Editing a minibinder against an HK97-gp10 protein

The target is bacteriophage HK97-gp10, a putative tail component from Anaerotignum: MARWAKVDFKQLTKLRDEVNKFHGEEFPKFQEKMEREMATRLVLKALKRTPTDPKDSPGIRAGWSIGDVRYEGGSYSIEVYNSCIYANSVEWGYLAKDGRTLIPGRFMLHLSEEELRQDADKVIEEKLMEVLRRGFP

The starting binder has two helices and 88 residues: SKEEILDELEKQLKAVIDEKAEVGKELIDNEEELFEAGIENLENGSEEVKKKIDELEEKIAENEEKLEELSEKFLELVKQFLEVKAAN

Structure prediction before any mutation:
């Protein structure tokens, strides 16, 4: 089964009403851009944790994908997933072919989500400062 | 002048971002210490370990409260920046 993560930044939702007073529809474009930026960072982090030996995990590195930005319930989100059919087993762990040996999980996405959580706010806030100085396009 | 006000607001925004990053690092460090203390408590639940856990939980709550306060300040400064920039 594919492995899925949903990326959602609630701090930007709080800012929307204030920024829209001045810029109309330009802040939603910033929100969409930030969703894509964070999804890209998440995939790059996950790739660093994804097995590289084709004997062990053929095709899994090529399975990383970024979905479309969605607007639902007043917030923006984006999905990051791996379409490789055994990605979930590599993420959480599985029994080897001998039925006895436990192969421990790699936590490719889980650990990458935690790492992203640590620095996402600063990245977003710095990007917002850049846009505030230049003005929205 | 308008430019001097915007420059000052930018400086304050940068200071808030940097302080949020510093408090965020403190929060993560405290959470890691709490995790380590939790393991020690399972192995040897002394009164000293339990007191350390309580102290770390208090520090974490303080970090979280400060981060919320700084987030509100960030939002207010962004609002002020936009109001000044839009003024004629």
């Amino acid at each position: 089964m594919a492995r899925w993560a949903k990326v959602d930044f609630k701090q930007l939702t709080k800012l929307r009403d204030e920024v829209n007073k001045f810029h109309g529809e330009e802040f939603p474009k910033f929100q969409e851009k930030m969703e894509r930026e964070m999804a890209t960072r998440l995939v790059l982090k996950a790739l660093k944790r994804t097995p590289t030996d084709p004997k062990d995990s053929p095709g899994i590195r090529a399975g990383w994908s970024i979905g479309d930005v969605r607007y639902e319930g007043g917030s923006y989100s984006i999905e990051v997933y791996n379409s490789c059919i055994y990605a979930n087993s590599v993420e959480w762990g599985y029994l080897a072919k001998d039925g006895r040996t436990l192969i421990p999980g790699r936590f490719m996405l889980h650990l990458s989500e935690e790492e992203l959580r640590q620095d996402a706010d600063k990245v977003i806030e710095e990007k917002l400062m850049e846009v505030l100085r230049r003005g929205f396009p | 002048s308008k430019e001097e006000i915007l420059d000052e607001l930018e400086k304050q925004l940068k200071a808030v971002i940097d302080e949020k990053a510093e408090v965020g690092k403190e929060l993560i460090d405290n959470e890691e210490e709490l995790f380590e203390a939790g393991i020690e408590n399972l192995e040897n639940g002394s009164e000293e370990v339990k007191k350390k856990i309580d102290e770390l939980e208090e520090k974490i709550a303080e970090n979280e409260e400060k981060l919320e306060e700084l987030s509100e300040k960030f939002l207010e400064l962004v609002k002020q920046f936009l109001e000044v920039k839009a003024a004629n």

The site was largely helical. Target L15, V19, F22, L128, M129 and L132 offered nonpolar surface, bordered by charged residues such as E18, K122, E125 and R133. The binder's first helix lay along the stretch from Q118 to R133, while its second also reached L15 through F22. All structures and binding effects here were predicted from modelled interfaces, not measured.

With L75K+K79E+K85R, the binder was predicted to underperform the running best, at this point the starting design. The variant had no reliable pose. Binder L75 had rested on target L15 and binder K79 on target E18, so the edits may have put charge against a nonpolar residue and acid against acid.

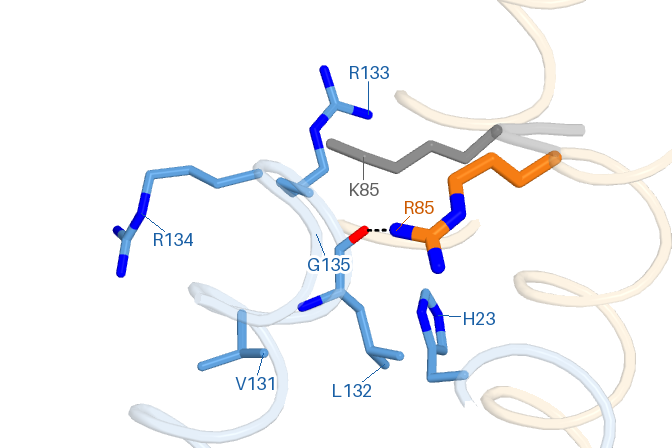
K85R near target L132 and R133, with the old side chain gray, the new one orange and target residues blue. Dashes in these pictures mark polar contacts in a single prediction; a bond that most other predictions lack is treated as absent in the text.

The I17T+L75D+F81L variant, modelled with the target, seemed a weaker binder, and its placement was uncertain. Binder I17 had lain across target K122, E125, E126 and M129, and binder F81 against target L132 and R133. Smaller side chains there, or charge beside target L15, could have weakened the packing.

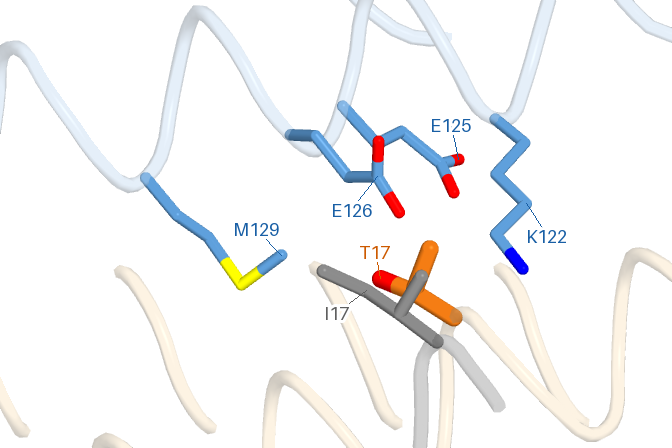
I17T with target K122, E125, E126 and M129.

The predicted outcome of K14R+L75V+A86D was a more stable complex, and it became the running best. Binder V75 kept the nonpolar contact with target L15. Binder D86 still touched target F22 and added a hydrogen bond to H23, a plausible source of the gain, while binder R14 found no lasting partner. Elsewhere, binder E68 formed a salt bridge with target K14.

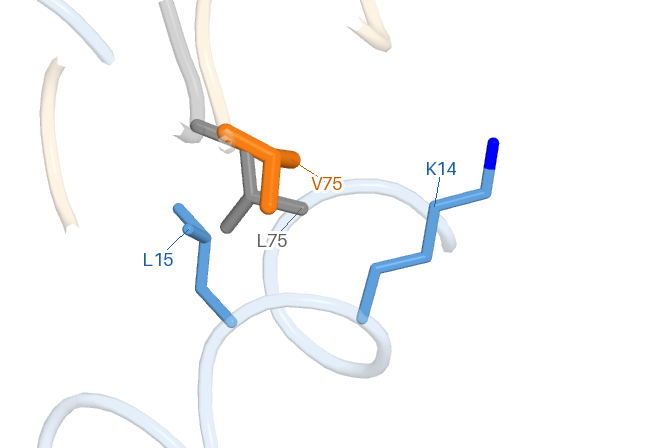
L75V beside target K14 and L15.

For L13F+E31I+F81I, the computed call was far worse, with no dependable pose. Binder L13 had touched target M129, and binder E31 had paired with target R117, a salt bridge that isoleucine cannot make. The aromatic ring at binder position 81 was also gone, so several explanations remained open.

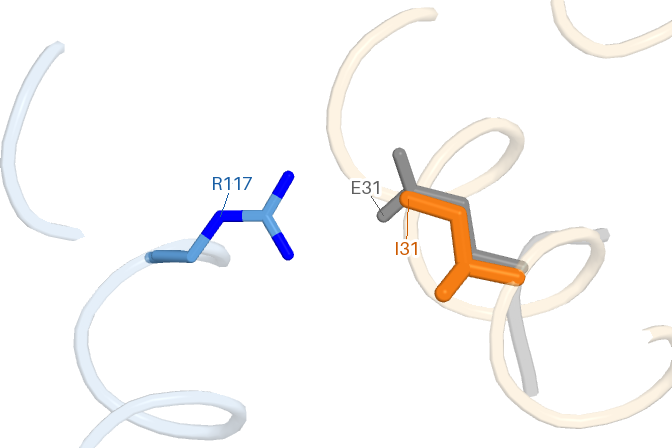
E31I near target R117, overlaid on the earlier design's pose.

Once I28M+V78A was in the sequence, predicted affinity was far lower, and the binder could not be placed with confidence. Binder I28 had touched target Q118, and binder V78 had sat against target L15 and L132. Alanine may have left a gap between those leucines, though the methionine could also have contributed.

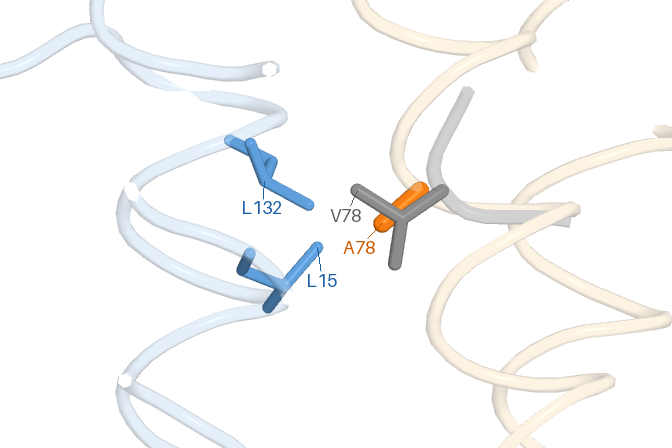
V78A with target L15 and L132.

The E3D+L6K+F74Y variant was about equal to the running best in predicted binding and was not kept. Binder D3 lost the glutamate's salt bridge to target R133, which position 6 only grazed before and after. Binder Y74 retained contact with target Q11 and E125 but not L15 or L128. Keeping an aromatic ring may have made that tolerable.

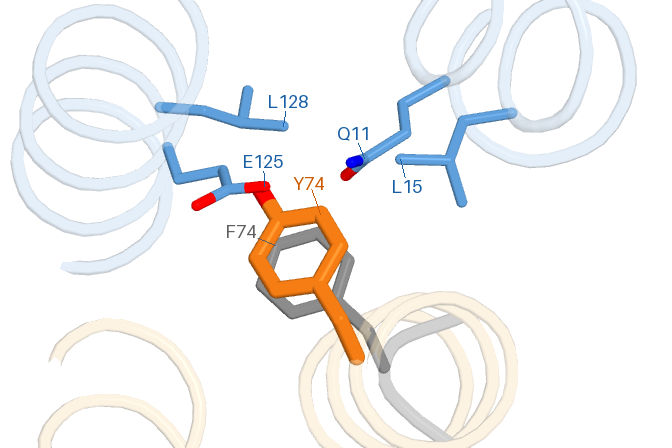
F74Y among target Q11, L15, E125 and L128.

With E31H+F74L+K79L, the binder was predicted to fall far short of the running best, and no trustworthy pose emerged. The edits removed the acid paired with target R117, the ring that lay on target L15 and L128, and the positive charge beside target E18. Any of these losses could have mattered.

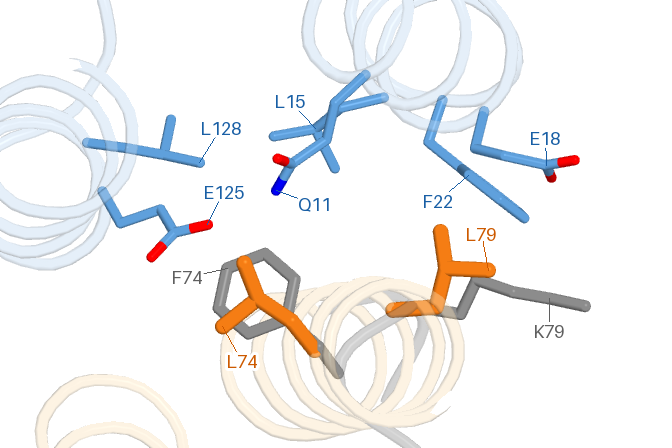
F74L+K79L with target Q11, L15, E18, F22, E125 and L128.

In the modelled complex, L13Q+K79R seemed a far stronger binder, and it became the running best. Binder Q13 touched target M129 as leucine had. Binder R79 stayed on target E18 and also reached F22, perhaps because arginine's broad, positive tip suits an acid next to an aromatic ring. Binder R14 now formed a salt bridge with target E126, while binder D18 and E31 lost theirs to target K122 and R117. Neither edit was tested alone.

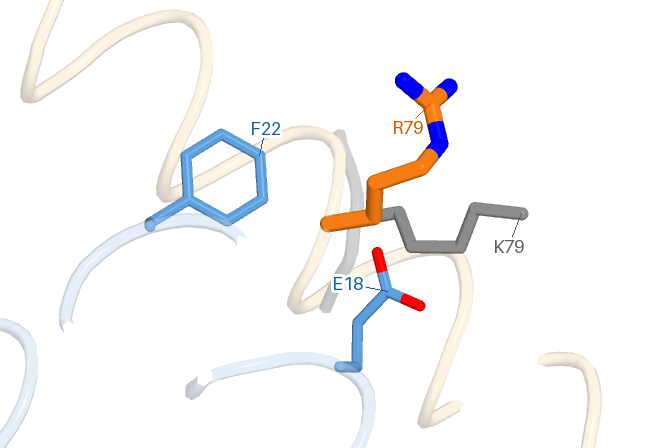
K79R beside target E18 and F22.

D7S+E10I+K20L was predicted to destabilize the complex greatly, and its pose was unresolved. Binder D7 and E10 had formed salt bridges with target R133, and binder K20 with target D121 and E125. The replacements were all uncharged, which probably left those target charges poorly compensated.

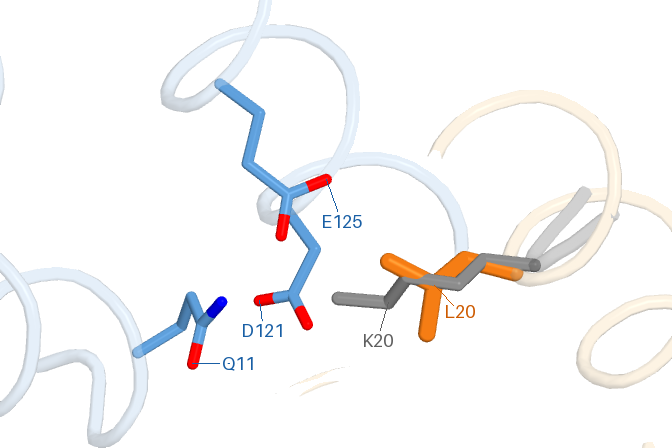
K20L near target D121 and E125, overlaid on the earlier design's pose.

The computed call on I17W+F74N+D86M was far worse. Binder W17 kept the isoleucine's contacts and added a hydrogen bond to target E125. However, binder N74 gave up target L15 and M129 while gaining a hydrogen bond to Q11, and binder M86 lay against target F22 and H23 without the aspartate's hydrogen bond. The salt bridge from binder R14 to target E126 also disappeared. The new polar contacts apparently could not repay these losses.

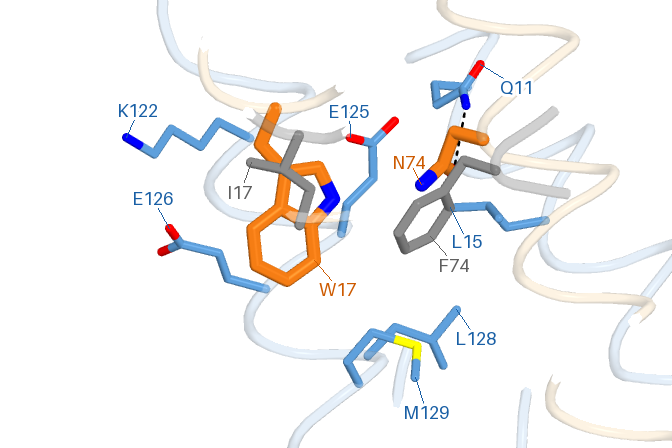
I17W+F74N with target Q11, L15, K122, E125, E126 and M129.

With F81M+L82R+K85L in place, expected affinity was lower. Binder M81 kept the ring's partners, but binder R82 left target V19 and L132, forming a salt bridge with E18 while approaching the like charge of K21. Binder L85 lost the lysine's hydrogen bond to the backbone of target R133. Trading nonpolar packing for a salt bridge may have been a poor exchange.

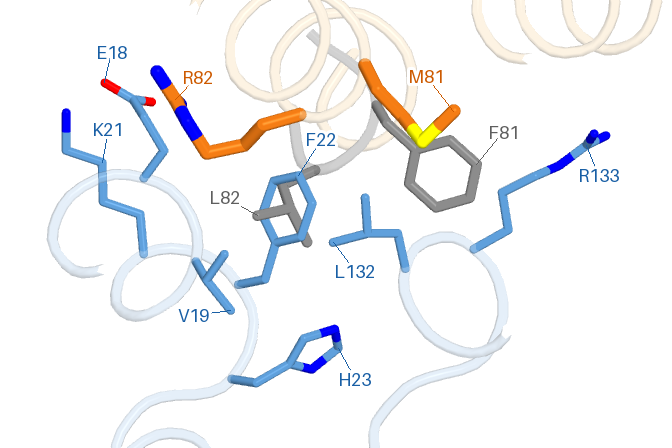
L82R+F81M with target E18, V19, K21, F22, L132 and R133.

The E10F+F81M variant was a weaker predicted binder than the running best. Binder F10 touched target R133 but lost the glutamate's salt bridge and its contact with M129. Binder M81 held only target L132, and binder E3 also let go of R133. A looser hold on that arginine was a likely cause.

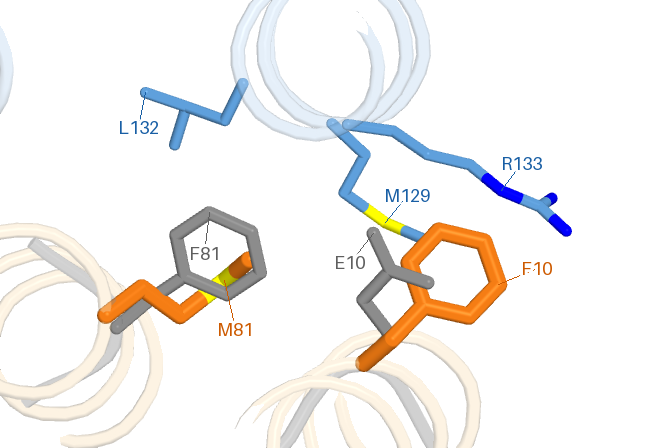
E10F+F81M with target M129, L132 and R133.

With K11A+K20H+E72N, the binder was predicted to outperform the running best and took its place. Binder position 11 had no stable contact either way. Binder H20 stayed against target D121 and hydrogen-bonded to E125, and binder N72 hydrogen-bonded to target K14, in both cases replacing salt bridges. Binder A21 also met target K122, and binder S71 gained hydrogen bonds to target Q11 and K14. Shorter polar side chains may have allowed a closer fit.

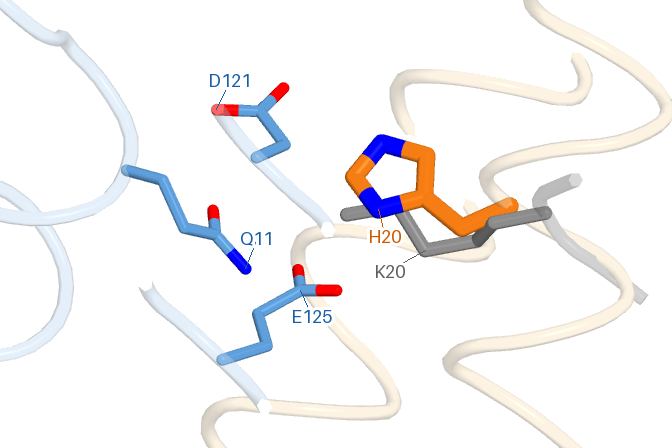
K20H with target Q11, D121 and E125.

Modelled with the target, E3M+A87K seemed to bind about as well as the running best and was set aside. Binder M3 lost the salt bridge to target R133, and binder K87 lost the alanine's contact with target F22. These contacts near the binder's ends appeared dispensable.

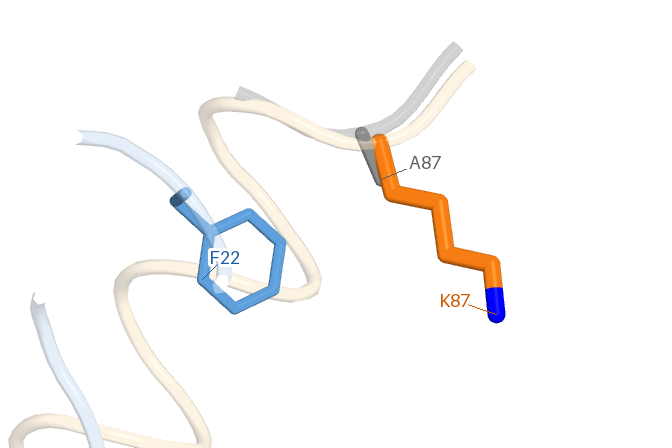
A87K near target F22.

The predicted outcome of N72Q+E83W+A87I was a less stable complex. Binder Q72 only brushed target K14, losing the asparagine's hydrogen bond, and binder E68 lost its salt bridge to target K10. Binder W83 settled against target F22 as binder I87 left it. The added aromatic contact apparently did not offset the polar losses.

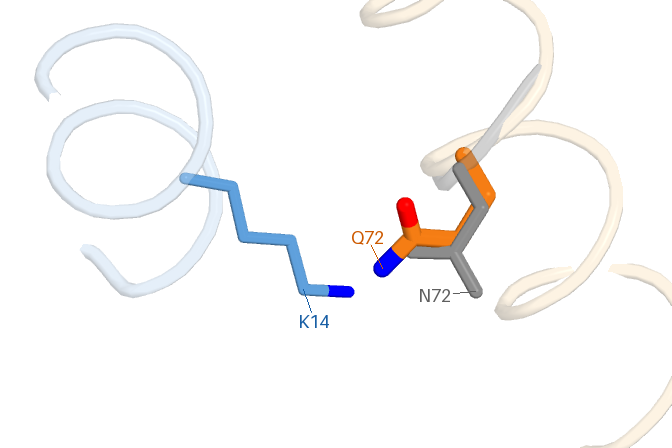
N72Q beside target K14.

For D7M+E68K+L82I, the computed call was far worse, with no credible pose. Binder D7 could no longer pair with target R133 once it became methionine. Binder K68 may have repelled target K10 and K14, the glutamate's former partners, and isoleucine may have fitted target V19, F22 and L132 less well than leucine.

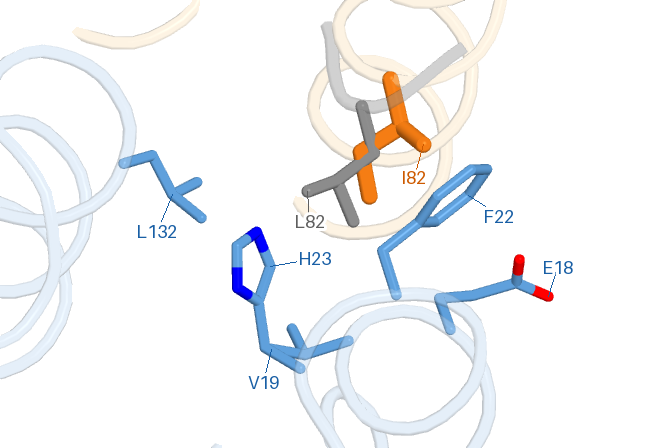
L82I with target V19, F22 and L132, overlaid on the earlier design's pose.

The best design overall carried K11A+L13Q+K14R+K20H+E72N+L75V+K79R+A86D. It had a confidently modelled interface and was predicted to bind far better than the start: SKEEILDELEAQQRAVIDEHAEVGKELIDNEEELFEAGIENLENGSEEVKKKIDELEEKIAENEEKLEELSNKFVELVRQFLEVKDAN

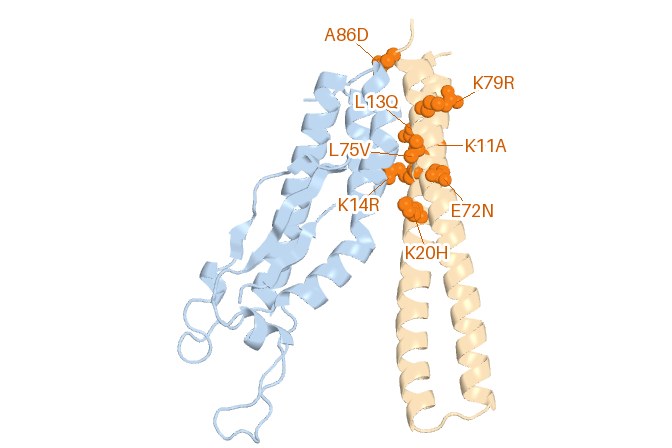
The final complex, with the target pale blue, the binder pale orange and side chains that differ from the start as orange spheres.

For this target, the predictions favor a nonpolar core on the binder's second helix: F74, V75, V78, F81 and L82, covering target L15, V19, F22, L128 and L132. Tyrosine was tolerated at 74, but every variant replacing F81 or L82 fared worse. On the first helix, they favor keeping I17 across target K122, E125 and E126.

Around that core, the predictions favor matched polar groups: binder acids D7 and E10 for target R133, binder E68 for target K10 and K14, binder R14 for target E126, and binder R79 beside target E18. Binder H20, N72 and D86 supplied hydrogen bonds to target E125, K14 and H23, respectively, while binder positions 3 and 87 seemed more forgiving. The predictions argue against charge at binder position 75 or 82, shrinking V78, losing the ring at 74 or 81, and removing the acids at 7, 10 and 68. Because edits always came in groups, these preferences remain inferences.